Scientist: A lone tryptophan sits in a helix at the edge of this site, which is otherwise mostly strands and loops. The target is an acyltransferase from Blautia, possibly just one domain of it, and the binder is a 79-residue minibinder.

Target: MIELADNVRLSFNVTFVTHDGGTWAFRDNKRYADVIRYGKIYVGEHTFIGTGVIIMPGVTIGKRCVIGAGAVITRDIPANSVAVGVPAKVISTTEQYAEKCLKEQRTYNKEEYLRDKRKYLLEWLK

Starting binder: QLPKPSKGSSLFIDFEEHKDGVTVYIQTPKEEVRFRVKKGDPESVVVPIKDGQRIRVIVHFFEDGALVVTLNPASEDDQ

Computed backbone of the complex, before any changes:
Amino acid sequence: MIELADNVRLSFNVTFVTHDGGTWAFRDNKRYADVIRYGKIYVGEHTFIGTGVIIMPGVTIGKRCVIGAGAVITRDIPANSVAVGVPAKVISTTEQYAEKCLKEQRTYNKEEYLRDKRKYLLEWLK
Amino acid sequence: QLPKPSKGSSLFIDFEEHKDGVTVYIQTPKEEVRFRVKKGDPESVVVPIKDGQRIRVIVHFFEDGALVVTLNPASEDDQ
């Protein structure tokens, strides 16, 4: 089972692994012949999932998360988290990420742009 | 009987496994879709979710028993 809540946004090639094929390596052993690894995947509301993200069986991603491109999600991600990497790790809250983005937007703020349009444009063209 | 998605879901996908394949159940606010995928023979469908948004659902059922779903946005410029 895969369930996406309201307003979940996906980029391209987001992959959900609902059954893990890795049991193949040992299923020919009678001790492990009936071992199956699967689990439900849930993505909470307003979460963004980047391009090429892989989500492993049984993972719950909370609401309002940002999942970095190429991440492999092997464990639950709490709500309001930014997670990146292989395996994915939480690196900040969504609010901290939003504040960082706002700060970077201000580095070419309106006043600086209006005061020196020529200089600003030449920096963009380099 | 079909599984019931949570209230507020935009996309719900469930499966019924058989010896040689899987029956795929997809539910969105706009439609319900059912189709079969054979081992080694992947299938895809495009489903509407809301407000002109569509998602391509690609289902692979592998010979080793792995079941993998890939989602892609289908089109953002629907009429």

Colleague: That is target Trp24. The binder's first strand pairs with target Ile2 and Leu4, and its sixth runs along target Val14 to His19. All structures and binding effects here are computed predictions, with no experimental measurements behind them.

Scientist: With the starting binder as the current lead, what does Ser6Asp/Ser10Lys/Asp14Val/Glu17Ser do?

Colleague: It is predicted to be strongly deleterious. In the binder's opening loop, Asp6 trades a side-chain hydrogen bond to target Glu3 for likely charge repulsion. On the first strand, Lys10 loses serine's bonds to the backbone of target Leu4 and Ala5, and Ser17 lets go of target His19. Val14 still touches target Met1. Any of the losses could contribute.

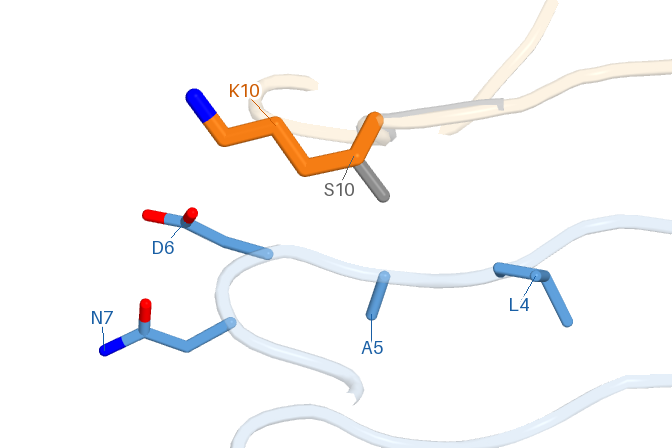
Ser10Lys near target Leu4, Ala5 and Asp6, with the old side chain gray, the new one orange and target residues blue. Here and below, any dashes link polar atoms that lie close in one sampled model; the description keeps to bonds found in a majority of the models.

Scientist: And Ala66Val/Asn72Tyr, on the sixth strand?

Colleague: This mutant is predicted to be very damaging. Tyr72 still lies against target Phe12 but lacks asparagine's hydrogen bond to the backbone of target Asn13, and binder Thr70 loses its bond to target Thr15. Val66, like alanine, only grazes the target. A small polar side chain may suit position 72 better than a ring.

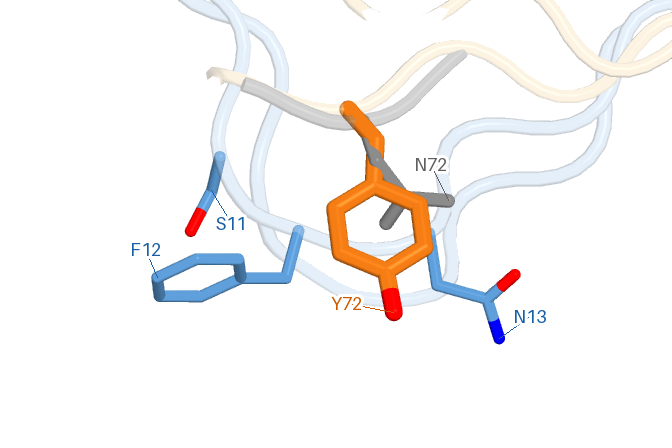
Asn72Tyr beside target Ser11, Phe12 and Asn13.

Scientist: What about Ile13Ala/Phe15His/Ala66Val/Leu67Gly?

Colleague: It is predicted to impair binding. Ala13 and Gly67 keep their backbone pairing, but glycine has no side chain to rest against target His19, and His15 shifts from target Thr18 to His19. Alanine and glycine also favor strands less than the residues they replace, which may loosen the paired edges.

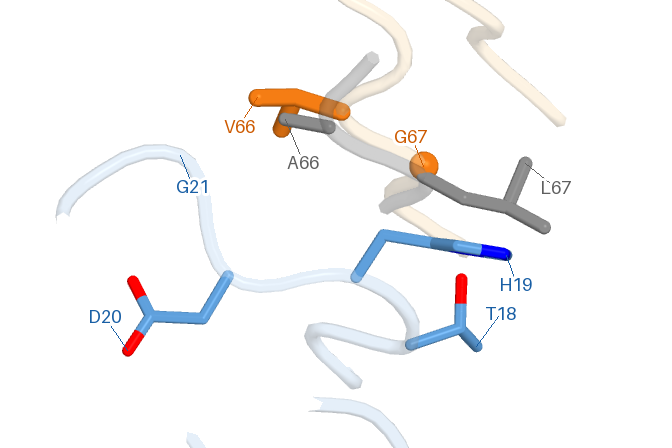
Leu67Gly and Ala66Val along target Thr18 to Gly21.

Scientist: How does Asp14Ser/Phe15Val fare?

Colleague: The pair is predicted to be neutral. Both first-strand side chains shrink, giving up their packing against target Met1 and Thr18 for glancing contacts. That packing appears dispensable, though the current lead stays.

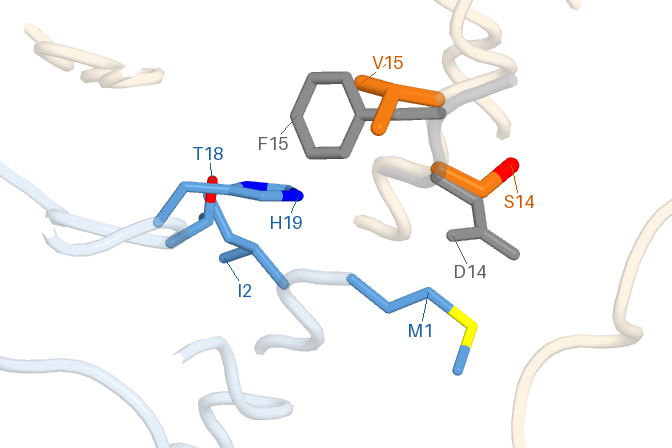
Phe15Val and Asp14Ser near target Met1, Ile2, Thr18 and His19.

Scientist: And Gly21Ser/Lys38Glu/Ala66Ser/Glu76Ala?

Colleague: These are predicted to be harmless, without displacing the current lead. Binder positions 21, 38 and 76 make no lasting target contact before or after. The hydroxyl of Ser66 reaches the backbone of target Gly21, to no evident gain.

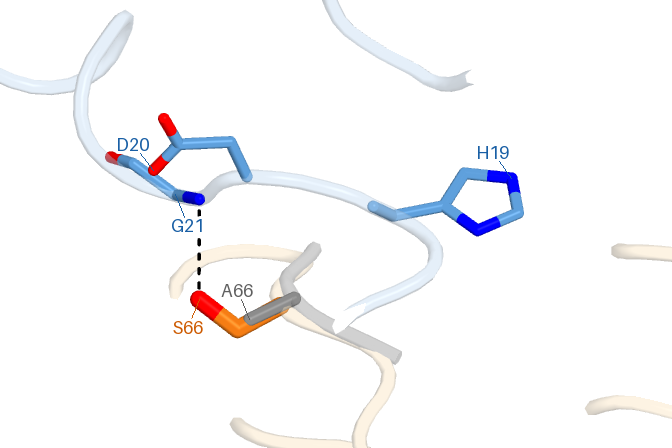
Ala66Ser beside target His19, Asp20 and Gly21.

Scientist: What happens with Pro5His/Gln53Glu/Val68Trp/Thr70Phe?

Colleague: That mutant is predicted to be harmful. On the sixth strand, Trp68 extends valine's contact with target Val17 to Thr15. Phe70 also covers Thr15, but loses threonine's hydrogen bond there and its contact with target Asn13. His5 remains marginal, Glu53 drifts from target Arg9, and binder Ser6 releases target Glu3. The rings may be a poor exchange for those polar contacts.

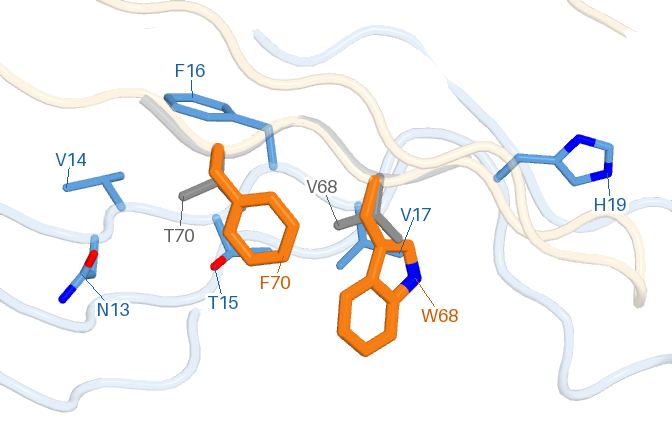
Val68Trp and Thr70Phe facing target Asn13, Thr15 and Val17.

Scientist: And Ser6Asn/Asn72Leu?

Colleague: Together they are predicted to be deleterious. Asn6 still bonds to target Glu3, though no longer through its backbone. Leu72 touches target Phe12 but, like tyrosine before it, makes no bond to the backbone of target Asn13. That suggests a role for asparagine's amide, although neither mutant isolates it.

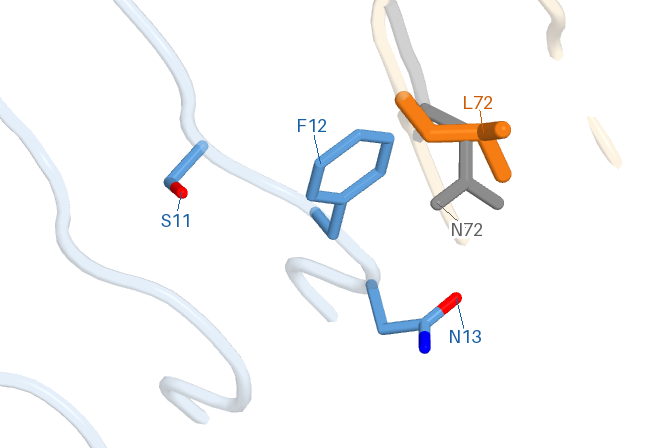
Asn72Leu next to target Ser11, Phe12 and Asn13.

Scientist: What of Ser10Ala/Leu11Phe/Ile55Val/Gly65Glu?

Colleague: The set is predicted to be damaging, even though Glu65 gains a salt bridge to target Arg27. Ala10 lacks the hydroxyl that bonded to the backbone of target Leu4 and Ala5, and Val55 loses a faint touch on target Leu10. Phe11 contacts target Leu4 much as leucine did. The missing hydroxyl is one plausible cause.

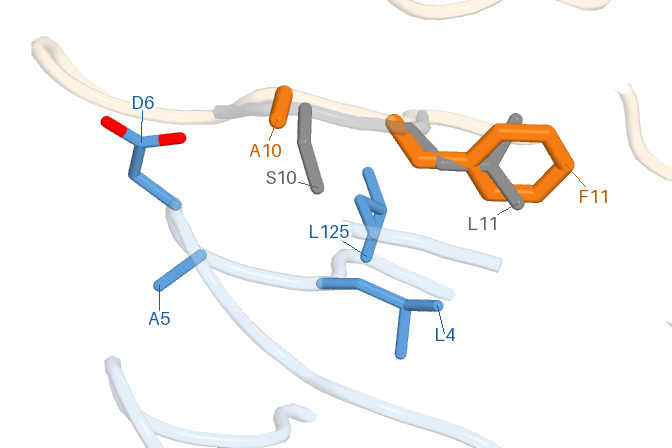
Ser10Ala and Leu11Phe near target Leu4, Ala5, Asp6 and Leu125.

Scientist: How about Lys4Arg/Ile58Thr/Ala66Ser/Val68Glu?

Colleague: This one is predicted to be tolerated, and the current lead stands. Binder positions 4 and 58 stay clear of the target, and Ser66 again bonds to target Gly21. Glu68 lies across target Thr15 and Val17, so that position apparently need not be hydrophobic.

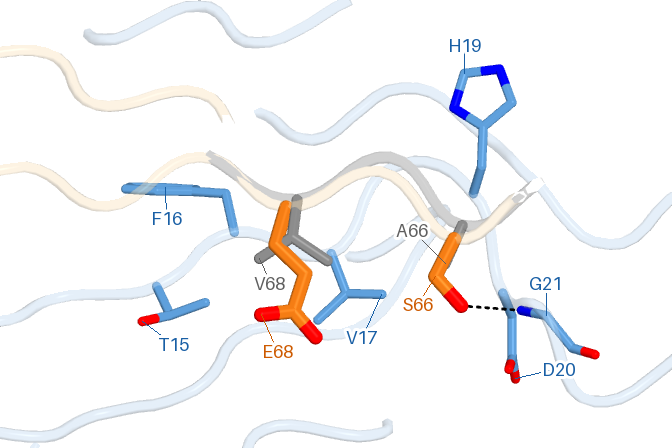
Val68Glu and Ala66Ser along target Thr15 to Gly21.

Scientist: And Leu11Arg/Phe12Tyr/Glu17Leu/Asn72Asp?

Colleague: It is predicted to impair binding severely. Arg11 gains a salt bridge to target Asp6, and Tyr12 keeps its contacts with target Met1 and Glu3. However, binder Gly8 and Ser10 lose their backbone pairing with target Asp6 and Leu4. Leu17 cannot hydrogen-bond to target His19, while Asp72 keeps the bond to target Asn13 but leaves Phe12. Fraying of the first strand may outweigh the new charge pair.

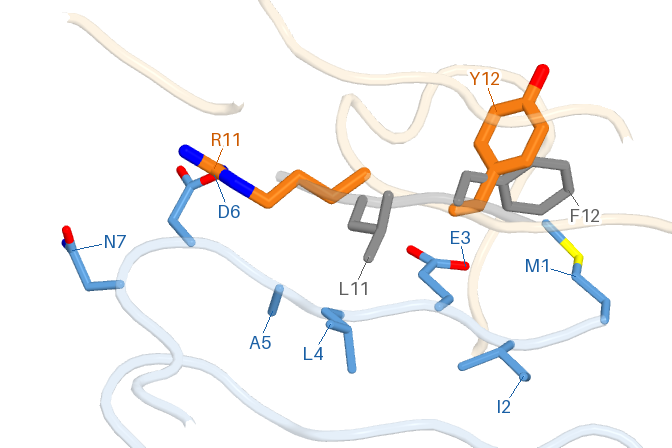
Leu11Arg and Phe12Tyr along target Met1 to Asn7.

Scientist: What does Gly8Pro/Ile55Phe do?

Colleague: It is predicted to be neutral and is not carried forward. Proline, which has no backbone NH, drops the loop's bond to target Asp6, and binder Ser6 and Ser9 lose bonds to target Glu3. On the fifth strand, Phe55 settles against target Leu10, which isoleucine only brushed. The gain and losses may cancel.

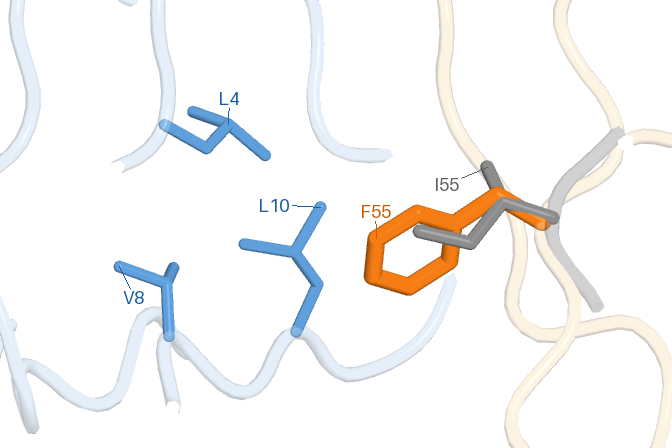
Ile55Phe near target Leu4, Val8 and Leu10.

Scientist: And Asp14Ile/Asp64Ser/Val69Phe/Pro73Phe?

Colleague: The combination is predicted to be harmful. Ile14 still meets target Met1, and the loop residue Ser64 bonds to target Arg27 through its backbone. Phe69 keeps valine's contacts and adds target Thr18, while Phe73 moves its packing from target Ser11 and Phe12 to Arg9 and Leu10. Binder Thr70 loses its bond to target Thr15. The rings may distort the sixth strand, but the contacts give no clear explanation.

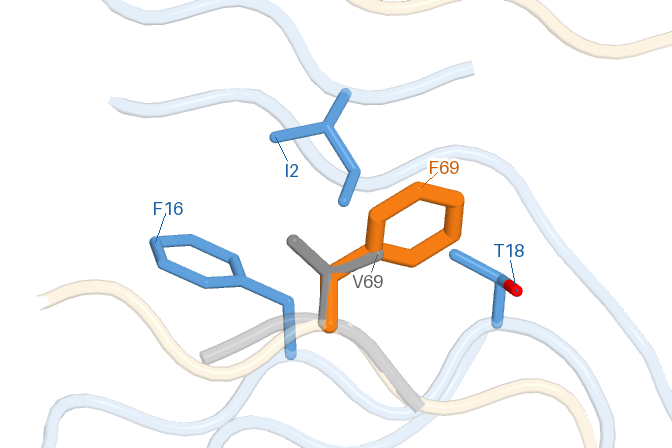
Val69Phe among target Ile2, Phe16 and Thr18.

Scientist: What about Thr70Phe/Leu71Ile?

Colleague: These edits are predicted to be deleterious. Ile71 preserves leucine's contacts with target Leu10, Val14 and Phe16. Phe70 again gives up target Asn13 and the hydrogen bond to Thr15. That makes the ring the likelier cause, though isoleucine's branching could also matter.

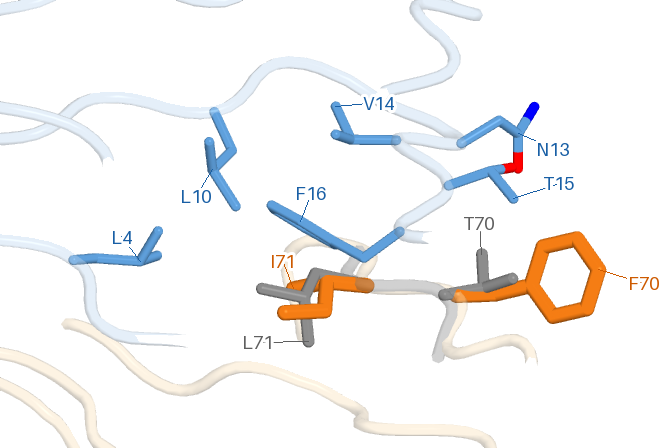
Leu71Ile and Thr70Phe near target Leu10 and Asn13 to Phe16.

Scientist: And Ile13Leu/Leu67Ile/Thr70Val/Pro73Tyr?

Colleague: The mutant is predicted to be damaging. Leu13 adds packing against target Ile2, but Ile67 loses its backbone bond to target His19, and binder Glu17 loses its bond to that residue too. Val70 has no hydroxyl for target Thr15, and Tyr73 leaves target Ser11 and Phe12 for Arg9 and Leu10. The sixth strand seems less well seated at both ends.

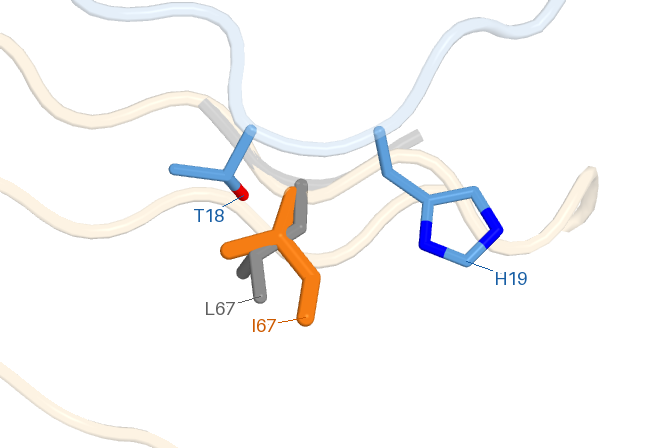
Leu67Ile beside target Thr18 and His19.

Scientist: How does Ser6Arg/Pro29Lys fare?

Colleague: It is predicted to improve binding, and becomes the current lead. Arg6 rests against target Glu3 in place of serine's hydrogen bonds. Lys29, in a loop position that had no steady contact, forms a salt bridge with target Asp6, while binder Lys50 loses its own. Binder Ser10 turns its hydroxyl to Asp6 as well. Positive charge plausibly suits this acidic patch, though neither edit can be credited alone.

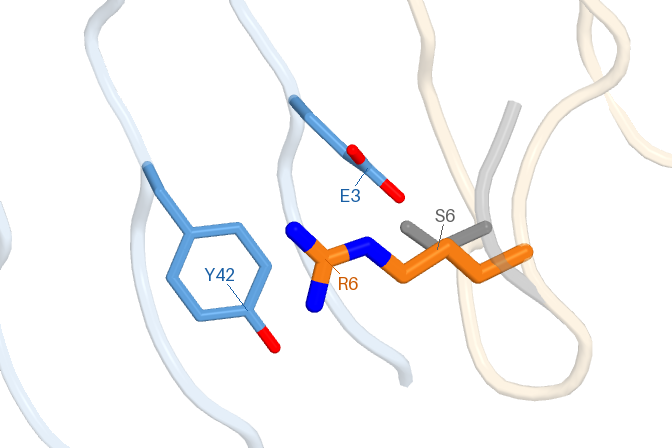
Ser6Arg near target Glu3 and Tyr42.

Scientist: On that background, what does Glu17Asp/Ala66Glu do?

Colleague: It is predicted to be tolerated, leaving the current lead in place. The shorter Asp17 loses packing against target His19 but keeps the hydrogen bond, which may be the more useful contact. Glu66 leans on target Gly21 without apparent benefit.

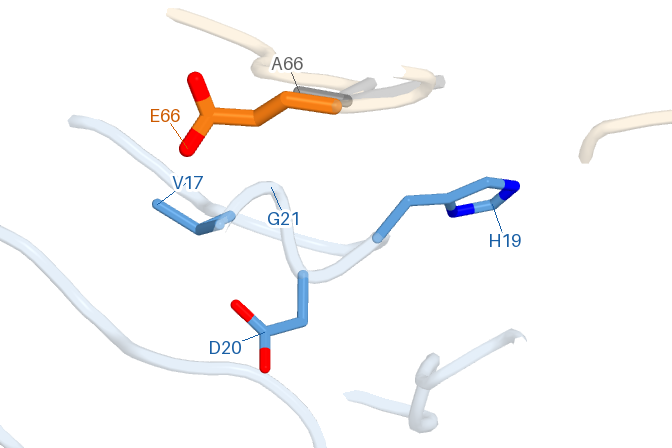
Ala66Glu near target Val17, His19, Asp20 and Gly21.

Scientist: And Arg6Ser/Asp64Phe?

Colleague: This pair is predicted to be harmless, but no better than the current lead. Ser6 only skims target Glu3. Phe64 trades a backbone bond to target Arg27 for packing against Gly21 and Trp24. Either Arg6 is dispensable or the new aromatic contact makes up for it.

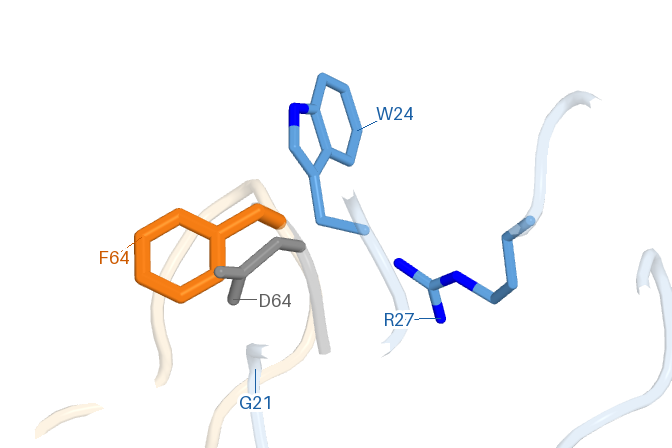
Asp64Phe beside target Gly21, Trp24 and Arg27.

Scientist: What about Pro5Leu/Gln53Arg/Arg56Leu/Val69Thr?

Colleague: The set is predicted to be beneficial, and becomes the current lead. On the fifth strand, Arg53 bonds to the backbone of target Val8, which glutamine only grazed, and lies along target Arg9 despite their like charges. Thr69 keeps valine's contacts with target Ile2 and Phe16, while Leu5 and Leu56 stay off the target. Binder Lys50 takes back the salt bridge to target Asp6 from Lys29, and Thr70 loses its bond to target Thr15, so that bond appears nonessential. Arginine's reach may explain the gain, but it is not isolated.

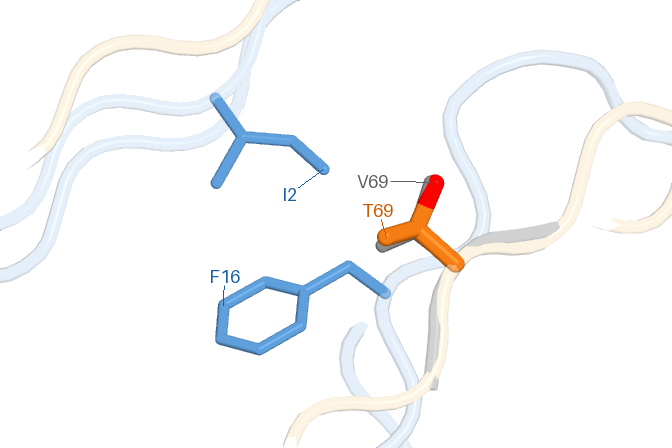
Val69Thr next to target Ile2 and Phe16.

Scientist: Which design comes out best overall?

Colleague: That one, carrying Pro5Leu/Ser6Arg/Pro29Lys/Gln53Arg/Arg56Leu/Val69Thr. It is predicted to bind better than the start, with a confidently modelled interface in which Arg6 forms a salt bridge to target Glu3.

Final binder: QLPKLRKGSSLFIDFEEHKDGVTVYIQTKKEEVRFRVKKGDPESVVVPIKDGRRILVIVHFFEDGALVTTLNPASEDDQ

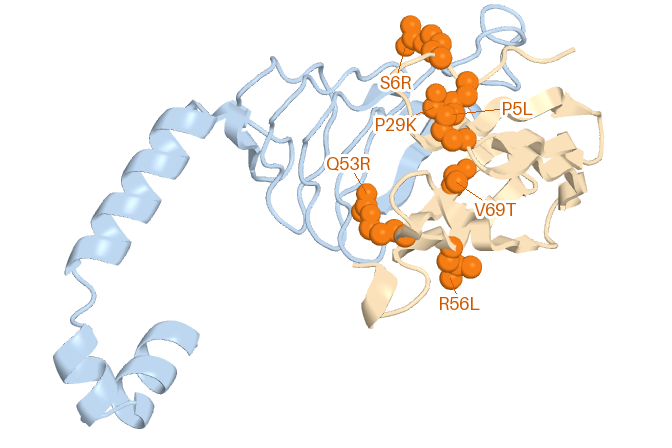
The final complex, with the target pale blue, the binder pale orange and side chains that differ from the start as orange spheres.

Scientist: So what does this target want from a binder?

Colleague: The predictions favor intact backbone pairing through binder positions 10, 11 and 13 on one side and 67, 69 and 71 on the other. They favor leucines at 11, 67 and 71, against target Leu4, His19 and Phe16 respectively. Polar side chains fit at Ser10, Thr70 and Asn72, along with an acid at 17 for target His19. Basic residues suit target Glu3 and Asp6, and arginine at binder 53 can reach the backbone of target Val8.

Since edits come in groups, the cautions are tentative. The predictions disfavor an acid at binder 6, aromatic rings at 69, 70, 72 or 73, and new salt bridges that come at the cost of strand pairing. Binder positions 14, 15, 64, 66 and 68 look more forgiving, and reaching target Trp24 with a ring brings no clear predicted gain.